The binder covered a mostly helical face of its target, an importin N-terminal domain-containing protein from jawed vertebrates. Tryptophan, leucine and isoleucine side chains made this surface hydrophobic, with acidic and basic residues around them.

Target sequence: MPAIMTMLADHAARQLLDFSQKLDINLLDNVVNCLYHGEGAQQRMAQEVLTHLKEHPDAWTRVDTILEFSQNMNTKYYGLQILENVIKTRWKILPRNQCEVVKHRKQSM

Starting minibinder, 75 residues: EIEEILEAALEFFEEAARNNSDGDEASIFLRAFRRVLRLMKSTESSHSDHGSPITVRIRRELERLAEYFHDFFKQ

This is the structural model for those sequences.
């Protein structure tokens, strides 16, 4: 059993899923690279970590950091998917009176 | 155009933050959404014709987001 690969997966999961600490954007970029360019167990590990992060209820709070600081466009795409999911699942209940204000502004000719 | 729709969505979230009913979440979301607009503009300005696969995927996602808001504001 390659203990080194298990330790890397455990480190990545602990760091990236700990929302009490600053996001390590370089670690996130490395995990994303493993998803696209990794082999077997490393690719599977990357997929699991990123799936858990994407499903985390606080994941959307990291999107501004991801989009600002990532050097990897695949990572920015991942952040965009997180934000889209939050929009589609949590913002349907926004008050319609605020929607009316925006509609009024769009009507001005 | 997707830019007009996404800018209208930004203004909607700005008004929600000012009205304070869900202001903290709206403010955090607003920062992220402003960076989405920056990303949209940066992918537009690379007027290259080679259409990298990741740029295409990002543009497609922005189009889906704009469609969502267009339908939301129509209701």
């Amino acid at each position: 059993m390659p203990a080194i690969m298990t330790m890397l997966a455990d480190h990545a999961a602990r760091q990236l899923l700990d929302f009490s600490q600053k996001l390590d954007i370089n670690l996130l970029d490395n995990v994303v690279n493993c998803l696209y360019h990794g082999e077997g167990a490393q690719q599977r590990m990357a997929q699991e970590v990123l799936t858990h992060l994407k499903e985390h209820p606080d994941a959307w709070t990291r999107v501004d950091t991801i989009l600002e600081f990532s050097q990897n466009m695949n990572t920015k795409y991942y952040g965009l998917q997180i934000l889209e999911n939050v929009i589609k699942t949590r913002w349907k209940i926004l008050p319609r009176n605020q929607c009316e204000v925006v509609k009024h502004r769009k009507q001005s000719m | 155009e997707i830019e007009e729709i996404l800018e209208a969505a930004l203004e909607f979230f700005e008004e929600a933050a000012r009205n304070n009913s869900d202001g903290d979440e709206a403010s955090i979301f607003l920062r992220a959404f402003r960076r989405v607009l920056r990303l949209m503009k940066s992918t537009e300005s690379s007027h290259s014709d080679h259409g990298s696969p990741i740029t295409v995927r990002i543009r497609r996602e922005l189009e889906r987001l704009a469609e969502y808001f267009h339908d939301f504001f129509k209701q």

All structures and changes in binding described here were computed, and none was checked by experiment.

The binder's first helix set Phe12 and Phe13 against the target's Trp91 to Val102 stretch. Its second ran from target Trp60 past Leu83 to Lys76, pairing binder Arg31 and Arg35 with target Asp64 and Glu68. Its third lay along target Tyr77, Leu80 and Ile87. At each step, a script made two mutations in the incumbent, the best binder so far.

When Leu39Tyr + Phe73Thr was introduced into the starting design, predicted binding declined sharply. Leu39 had rested against target Lys76 and Phe73 against target Val102, but the variant could not be placed reliably. A bulky ring at one site or lost hydrophobic surface at the other could have been responsible.

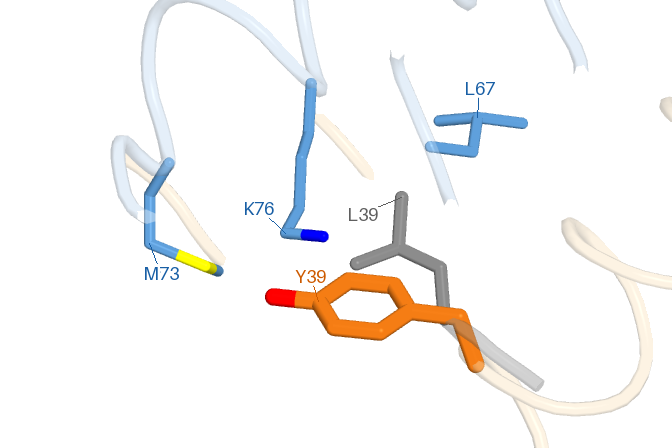
Leu39Tyr beside target Leu67, Met73 and Lys76, with the old side chain gray, the new one orange and target residues blue. In every panel, a dashed line is a polar contact in that particular model; the text goes by what most predictions agree on, which may be fewer bonds.

The Glu25Ile + Leu39Arg variant's predicted binding fell far short of the incumbent's. Glu25 had touched target Trp60 and formed a salt bridge with target Arg90, which isoleucine cannot do. Arginine at 39 may also have been repelled by target Lys76, although no dependable pose emerged to show it.

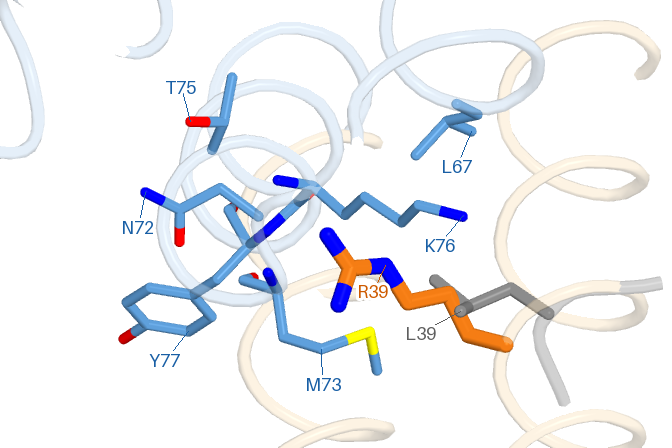
Leu39Arg overlaid on the earlier design's pose, near target Met73 and Lys76.

The next step looked at Ala16Ile + Glu25Gly, and the predicted call was little change in binding. Where alanine had grazed target Gln98, isoleucine reached target Leu94 and Cys99. Glycine gave up the bridge to target Arg90 and most of the contact with target Trp60. Gain and loss may have cancelled, and the incumbent stayed.

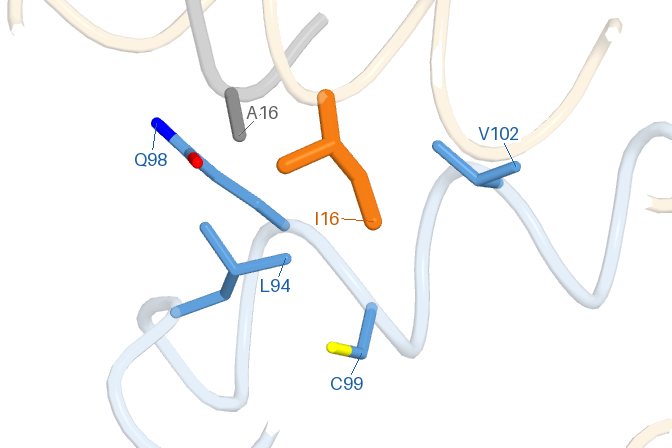
Ala16Ile with target Leu94, Gln98 and Cys99.

Set side by side, Glu11Gln + Glu61Ser and the incumbent were expected to bind about equally. Serine replaced a like-charge encounter with target Glu84 by a hydrogen bond, while glutamine lost the salt bridge to target Arg105. Relieving one repulsion perhaps paid for losing one attraction. Neither mutation was kept.

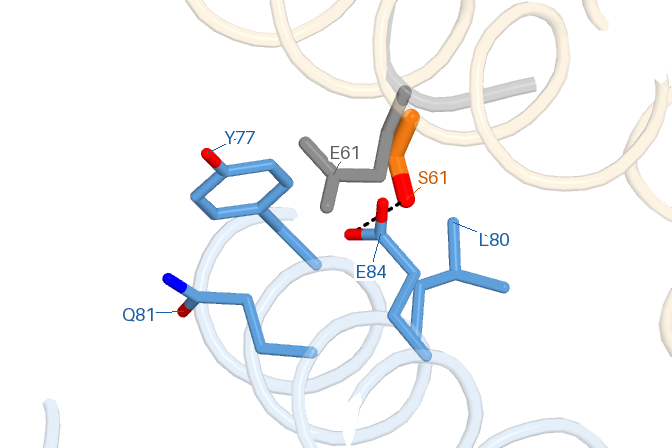
Glu61Ser with target Tyr77, Leu80 and Glu84.

For Phe13Met + Leu39Phe, the computed effect on binding was strongly unfavorable. Methionine kept target Trp91 and exchanged target Leu94 for Ile87, while Phe39 added target Leu67 and Met73 to its Lys76 contact. Binder Ile28, Ala32 and Ile58 each lost a contact, suggesting that the new side chains disturbed how the helices sat.

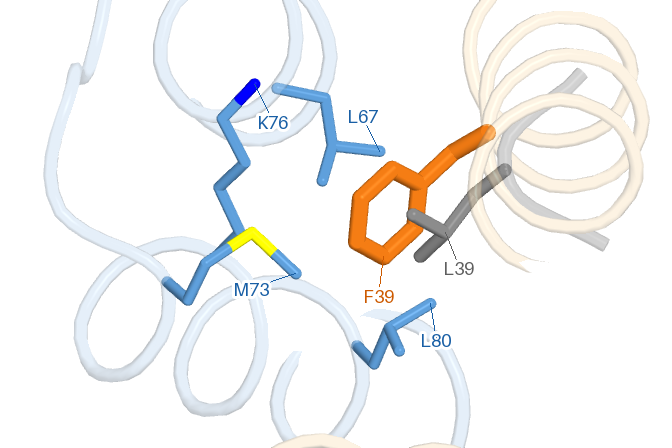
Leu39Phe with target Leu67, Met73 and Lys76.

When Phe12Leu + Arg57Glu went into the incumbent, modelled binding dropped steeply. Phe12 had nestled among target Leu94, Gln98, Cys99 and Val102, and Arg57 had lain against target Tyr77. Leucine may have underfilled its site, or glutamate may have suited the aromatic ring poorly, but the variant's position was too uncertain to tell.

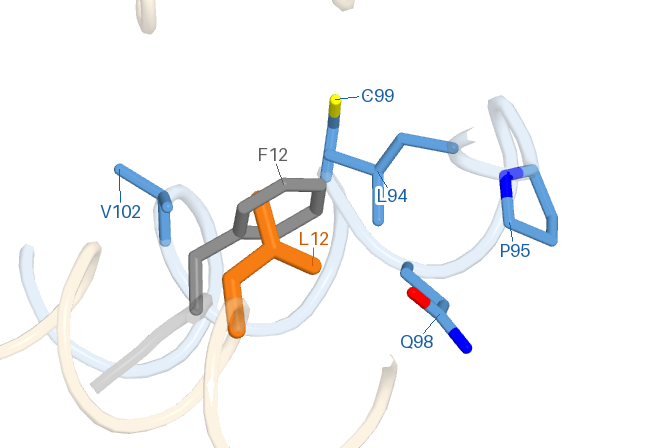
Phe12Leu with target Leu94, Cys99 and Val102.

The Arg31Asn + Tyr68Phe variant underperformed the incumbent in predicted binding. Asparagine still touched target Asp64 but could not form arginine's salt bridge. Phenylalanine kept tyrosine's contacts with target Ile87 and Lys88 and added Trp91. The missing charge pair was a plausible cause, though packing also shifted elsewhere.

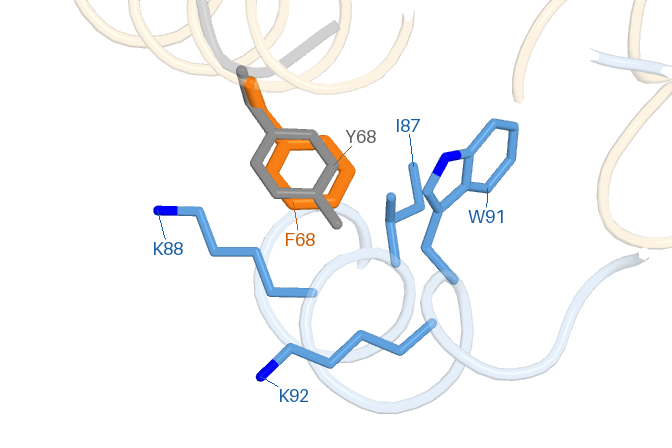
Tyr68Phe with target Ile87, Lys88 and Trp91.

Next came Ala32Met + Arg35Asn, predicted to do essentially nothing to binding. Methionine met the same target residues as alanine: Val63, Asp64 and Leu83. Asparagine stayed against target Leu67 and Glu68 without the salt bridge. Position 32 apparently had room for a larger nonpolar group, but the pair was not adopted.

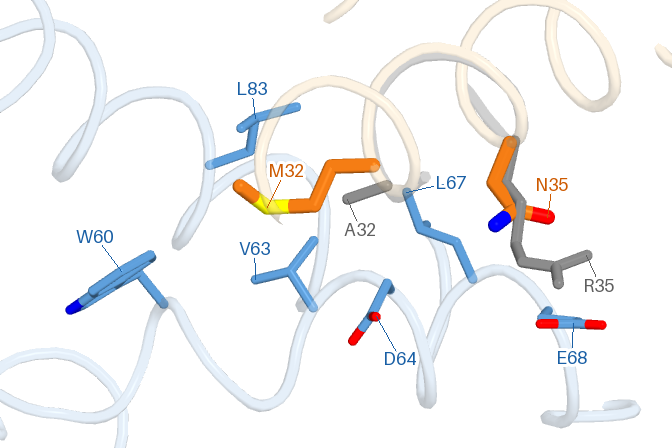
Ala32Met + Arg35Asn with target Val63, Asp64, Glu68 and Leu83.

As for Arg31Tyr + Arg57Tyr versus the incumbent, the variant was predicted to bind far more weakly. One arginine had paired with target Asp64 and the other had leaned on target Tyr77. Rigid, neutral rings were probably poor substitutes for flexible cations, though the new contacts could not be established.

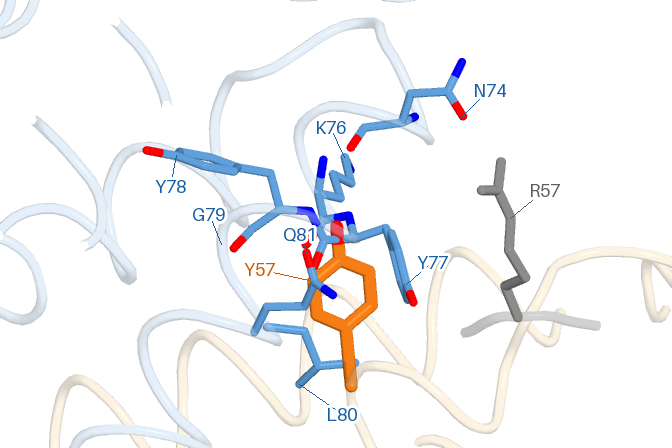
Arg57Tyr overlaid on the earlier design's pose, near target Tyr77.

The computed effect of Ala32Gln + Phe73Tyr was highly unfavorable for binding. Both mutations brought polar groups to nonpolar contacts, Ala32 having met target Val63 and Leu83, and Phe73 target Val102. Burying such groups without partners is costly, but with no trustworthy complex that explanation remained a guess.

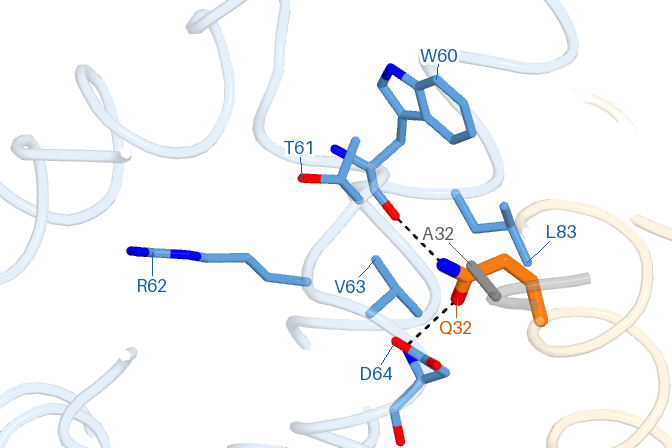
Ala32Gln with target Val63, Asp64 and Leu83.

When Glu61Arg + Leu62Gln was introduced, predicted binding deteriorated greatly. Both original residues had touched target Leu80, and the variant found no convincing pose. Arginine might in principle have paired with target Glu84, but any such benefit may have been outweighed by its bulk or by making position 62 polar.

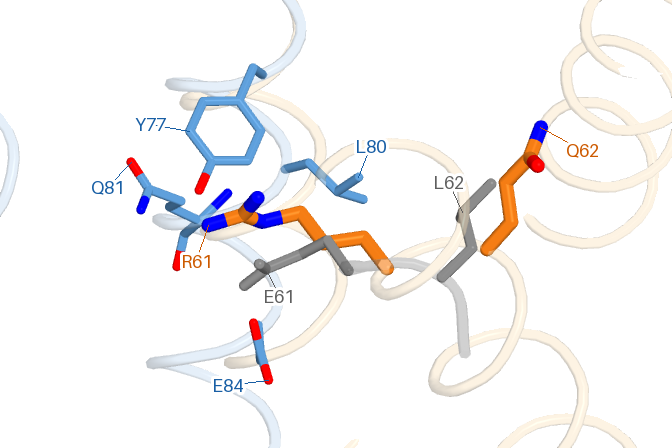
Glu61Arg + Leu62Gln overlaid on the earlier design's pose, near target Leu80 and Glu84.

The Phe69Val + Gln75Ser variant's modelled binding paralleled the incumbent's. Position 69 moved its contact from target Ile87 to Trp91, and the terminal residue exchanged a backbone hydrogen bond with target Lys103 for a hydrogen bond with target Arg96. These looked like even trades, and the incumbent remained.

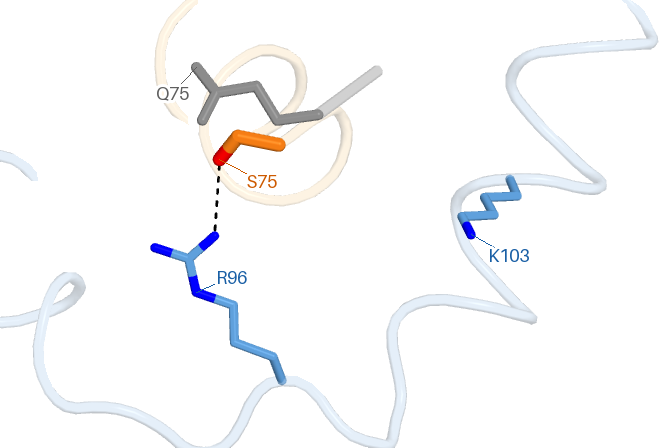
Gln75Ser with target Arg96 and Lys103.

The following step examined Arg31Met + Leu39Glu, and the prediction was much reduced binding. Methionine removed the charge that had paired with target Asp64. Glutamate might seem a natural partner for target Lys76, but leucine had probably been using that lysine's hydrocarbon stem. No reliable arrangement was available to confirm this.

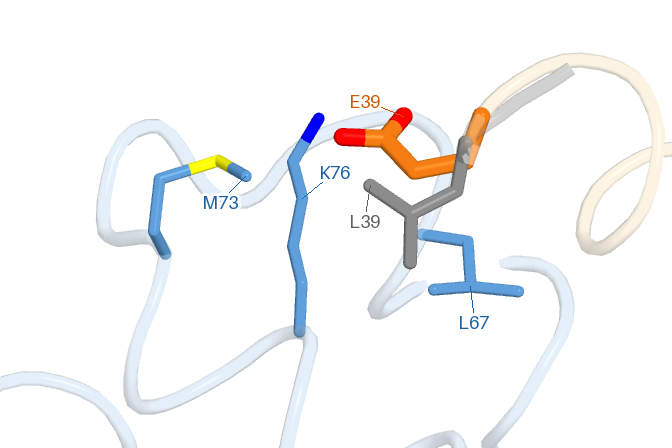
Leu39Glu with target Leu67, Met73 and Lys76.

Compared with the incumbent, Phe29Met + Arg35Lys was predicted to bind more tightly. Methionine kept phenylalanine's contacts with target Leu83 and Ile87 and also reached Trp60 and Trp91, perhaps because a flexible chain followed the surface better than a flat ring. Lysine stayed against target Leu67 and Glu68, bridging to target Asp64 where arginine had bridged to Glu68. Either mutation could have supplied the gain, and both were carried forward.

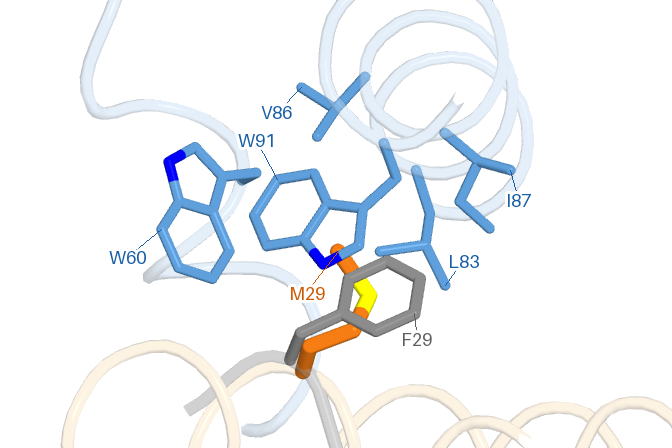
Phe29Met with target Trp60, Leu83, Ile87 and Trp91.

For Glu1Asn + Ile28Leu, added to that new incumbent, the computed effect on binding was favorable. Position 1 made no lasting target contact in either form, and leucine touched target Trp60 and Thr61 just as isoleucine had. The contacts did not explain the gain, although leucine's greater preference for helices may have helped. This variant became the incumbent.

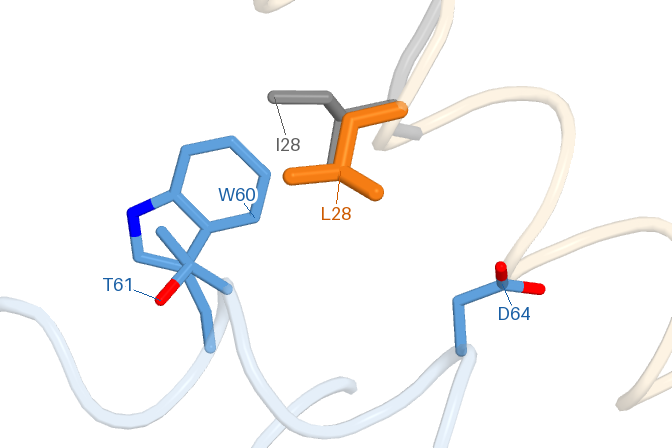
Ile28Leu with target Trp60, Thr61 and Asp64.

When Glu15Ile + Arg31Pro entered the incumbent, predicted binding fell by a wide margin. Isoleucine preserved the contact with target Gln98, but proline only brushed target Asp64, losing the salt bridge. Lacking a backbone amide hydrogen, proline probably also strained the second helix. Salt bridges gained by binder Glu11 and Glu25 evidently did not compensate.

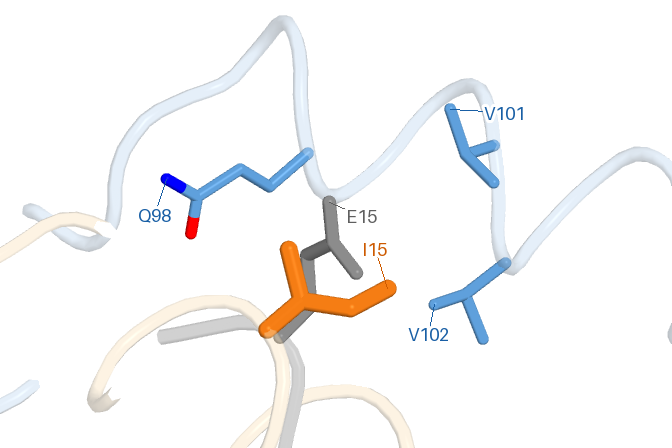
Glu15Ile with target Gln98, Val101 and Val102.

The Ala16Phe + Phe33Val variant's expected binding trailed the incumbent's. Phe16 settled against target Trp91 and Gln98, where alanine had made only glancing contacts, but valine lost Phe33's hold on target Ile87. Binder Phe13 and Met29 also left Ile87, so the hydrophobic cluster there may have loosened.

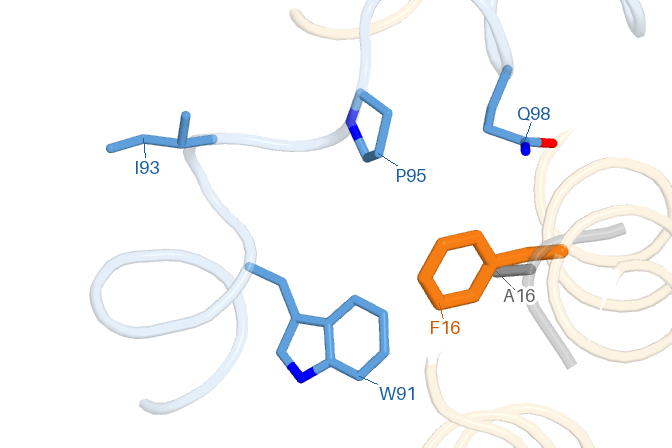
Ala16Phe with target Trp91, Ile93 and Gln98.

Another step looked at Gly23Asp + Glu25Asp, with a predicted call of no real change in binding. Position 23 had no consistent target contact before or after, and aspartate at 25 touched target Trp60 as glutamate had. The interface seemed indifferent to the pair, which was not retained.

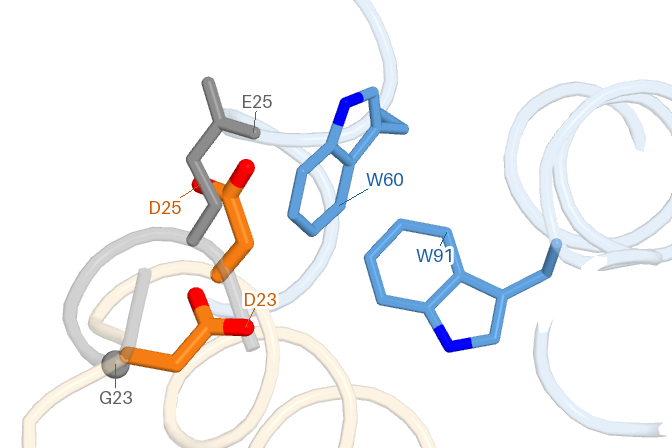
Gly23Asp + Glu25Asp with target Trp60 and Trp91.

Weighed against the incumbent, Ala32Ile + Ile54Gln was modelled to bind about the same. Ile32 added target Trp60 and Val63 to alanine's contacts with Asp64 and Leu83. Gln54 kept target Met73 but let go of Asn74 and Tyr77. Packing gained on one helix may have offset packing lost on another, and the incumbent stood.

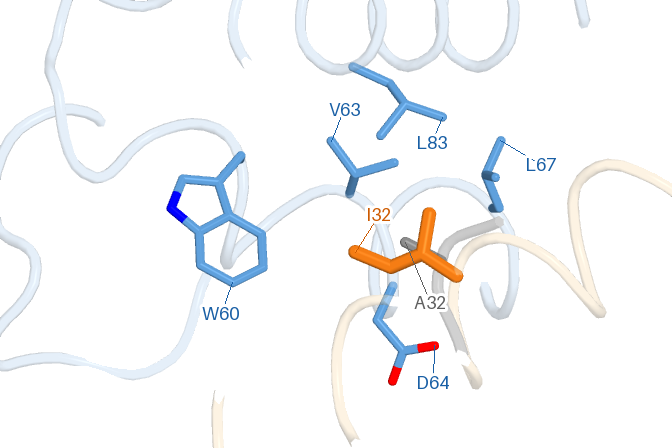
Ala32Ile with target Trp60, Val63, Asp64 and Leu83.

The best design overall carried Glu1Asn + Ile28Leu + Phe29Met + Arg35Lys. It was predicted to bind far better than the starting design, and its interface was modelled with confidence.

Final sequence: NIEEILEAALEFFEEAARNNSDGDEASLMLRAFRKVLRLMKSTESSHSDHGSPITVRIRRELERLAEYFHDFFKQ

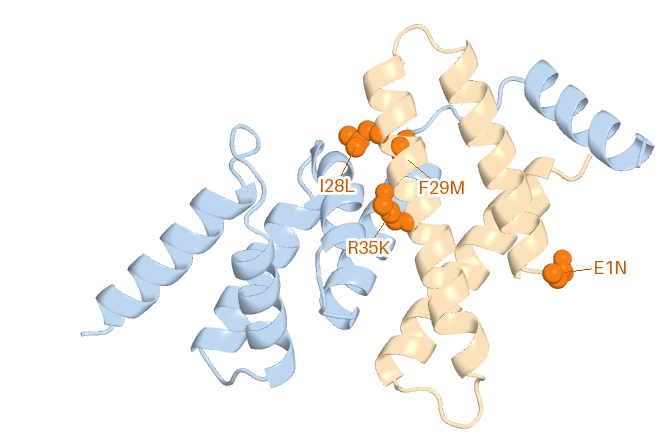
The whole final complex, with the target pale blue, the binder pale orange and side chains that differ from the start as orange spheres.

The predictions favored a second helix that matched both the hydrophobic center and the acidic edge of this surface. Binder Leu28, Met29 and Phe33 together covered target Trp60, Leu83, Ile87 and Trp91, while binder Arg31, Lys35 and Arg38 supplied positive charge to target Asp64 and Glu68. Aromatic Phe12, Phe13 and Tyr68 on the binder extended the hydrophobic cover, and its Val36 and Leu62 met target Leu80. Binder position 32 accommodated alanine, methionine or isoleucine, and position 25 tolerated glycine or aspartate.

They also favored keeping the binder's leucine at 39 and arginine at 31, since every variant that replaced either fared worse, as did those that changed its Arg57 or Phe73. Proline within the second helix, a smaller side chain at binder position 12 or 33, and glutamine at 32 or 62 looked best avoided. Because mutations always came in pairs, each of these single-position preferences remained an inference.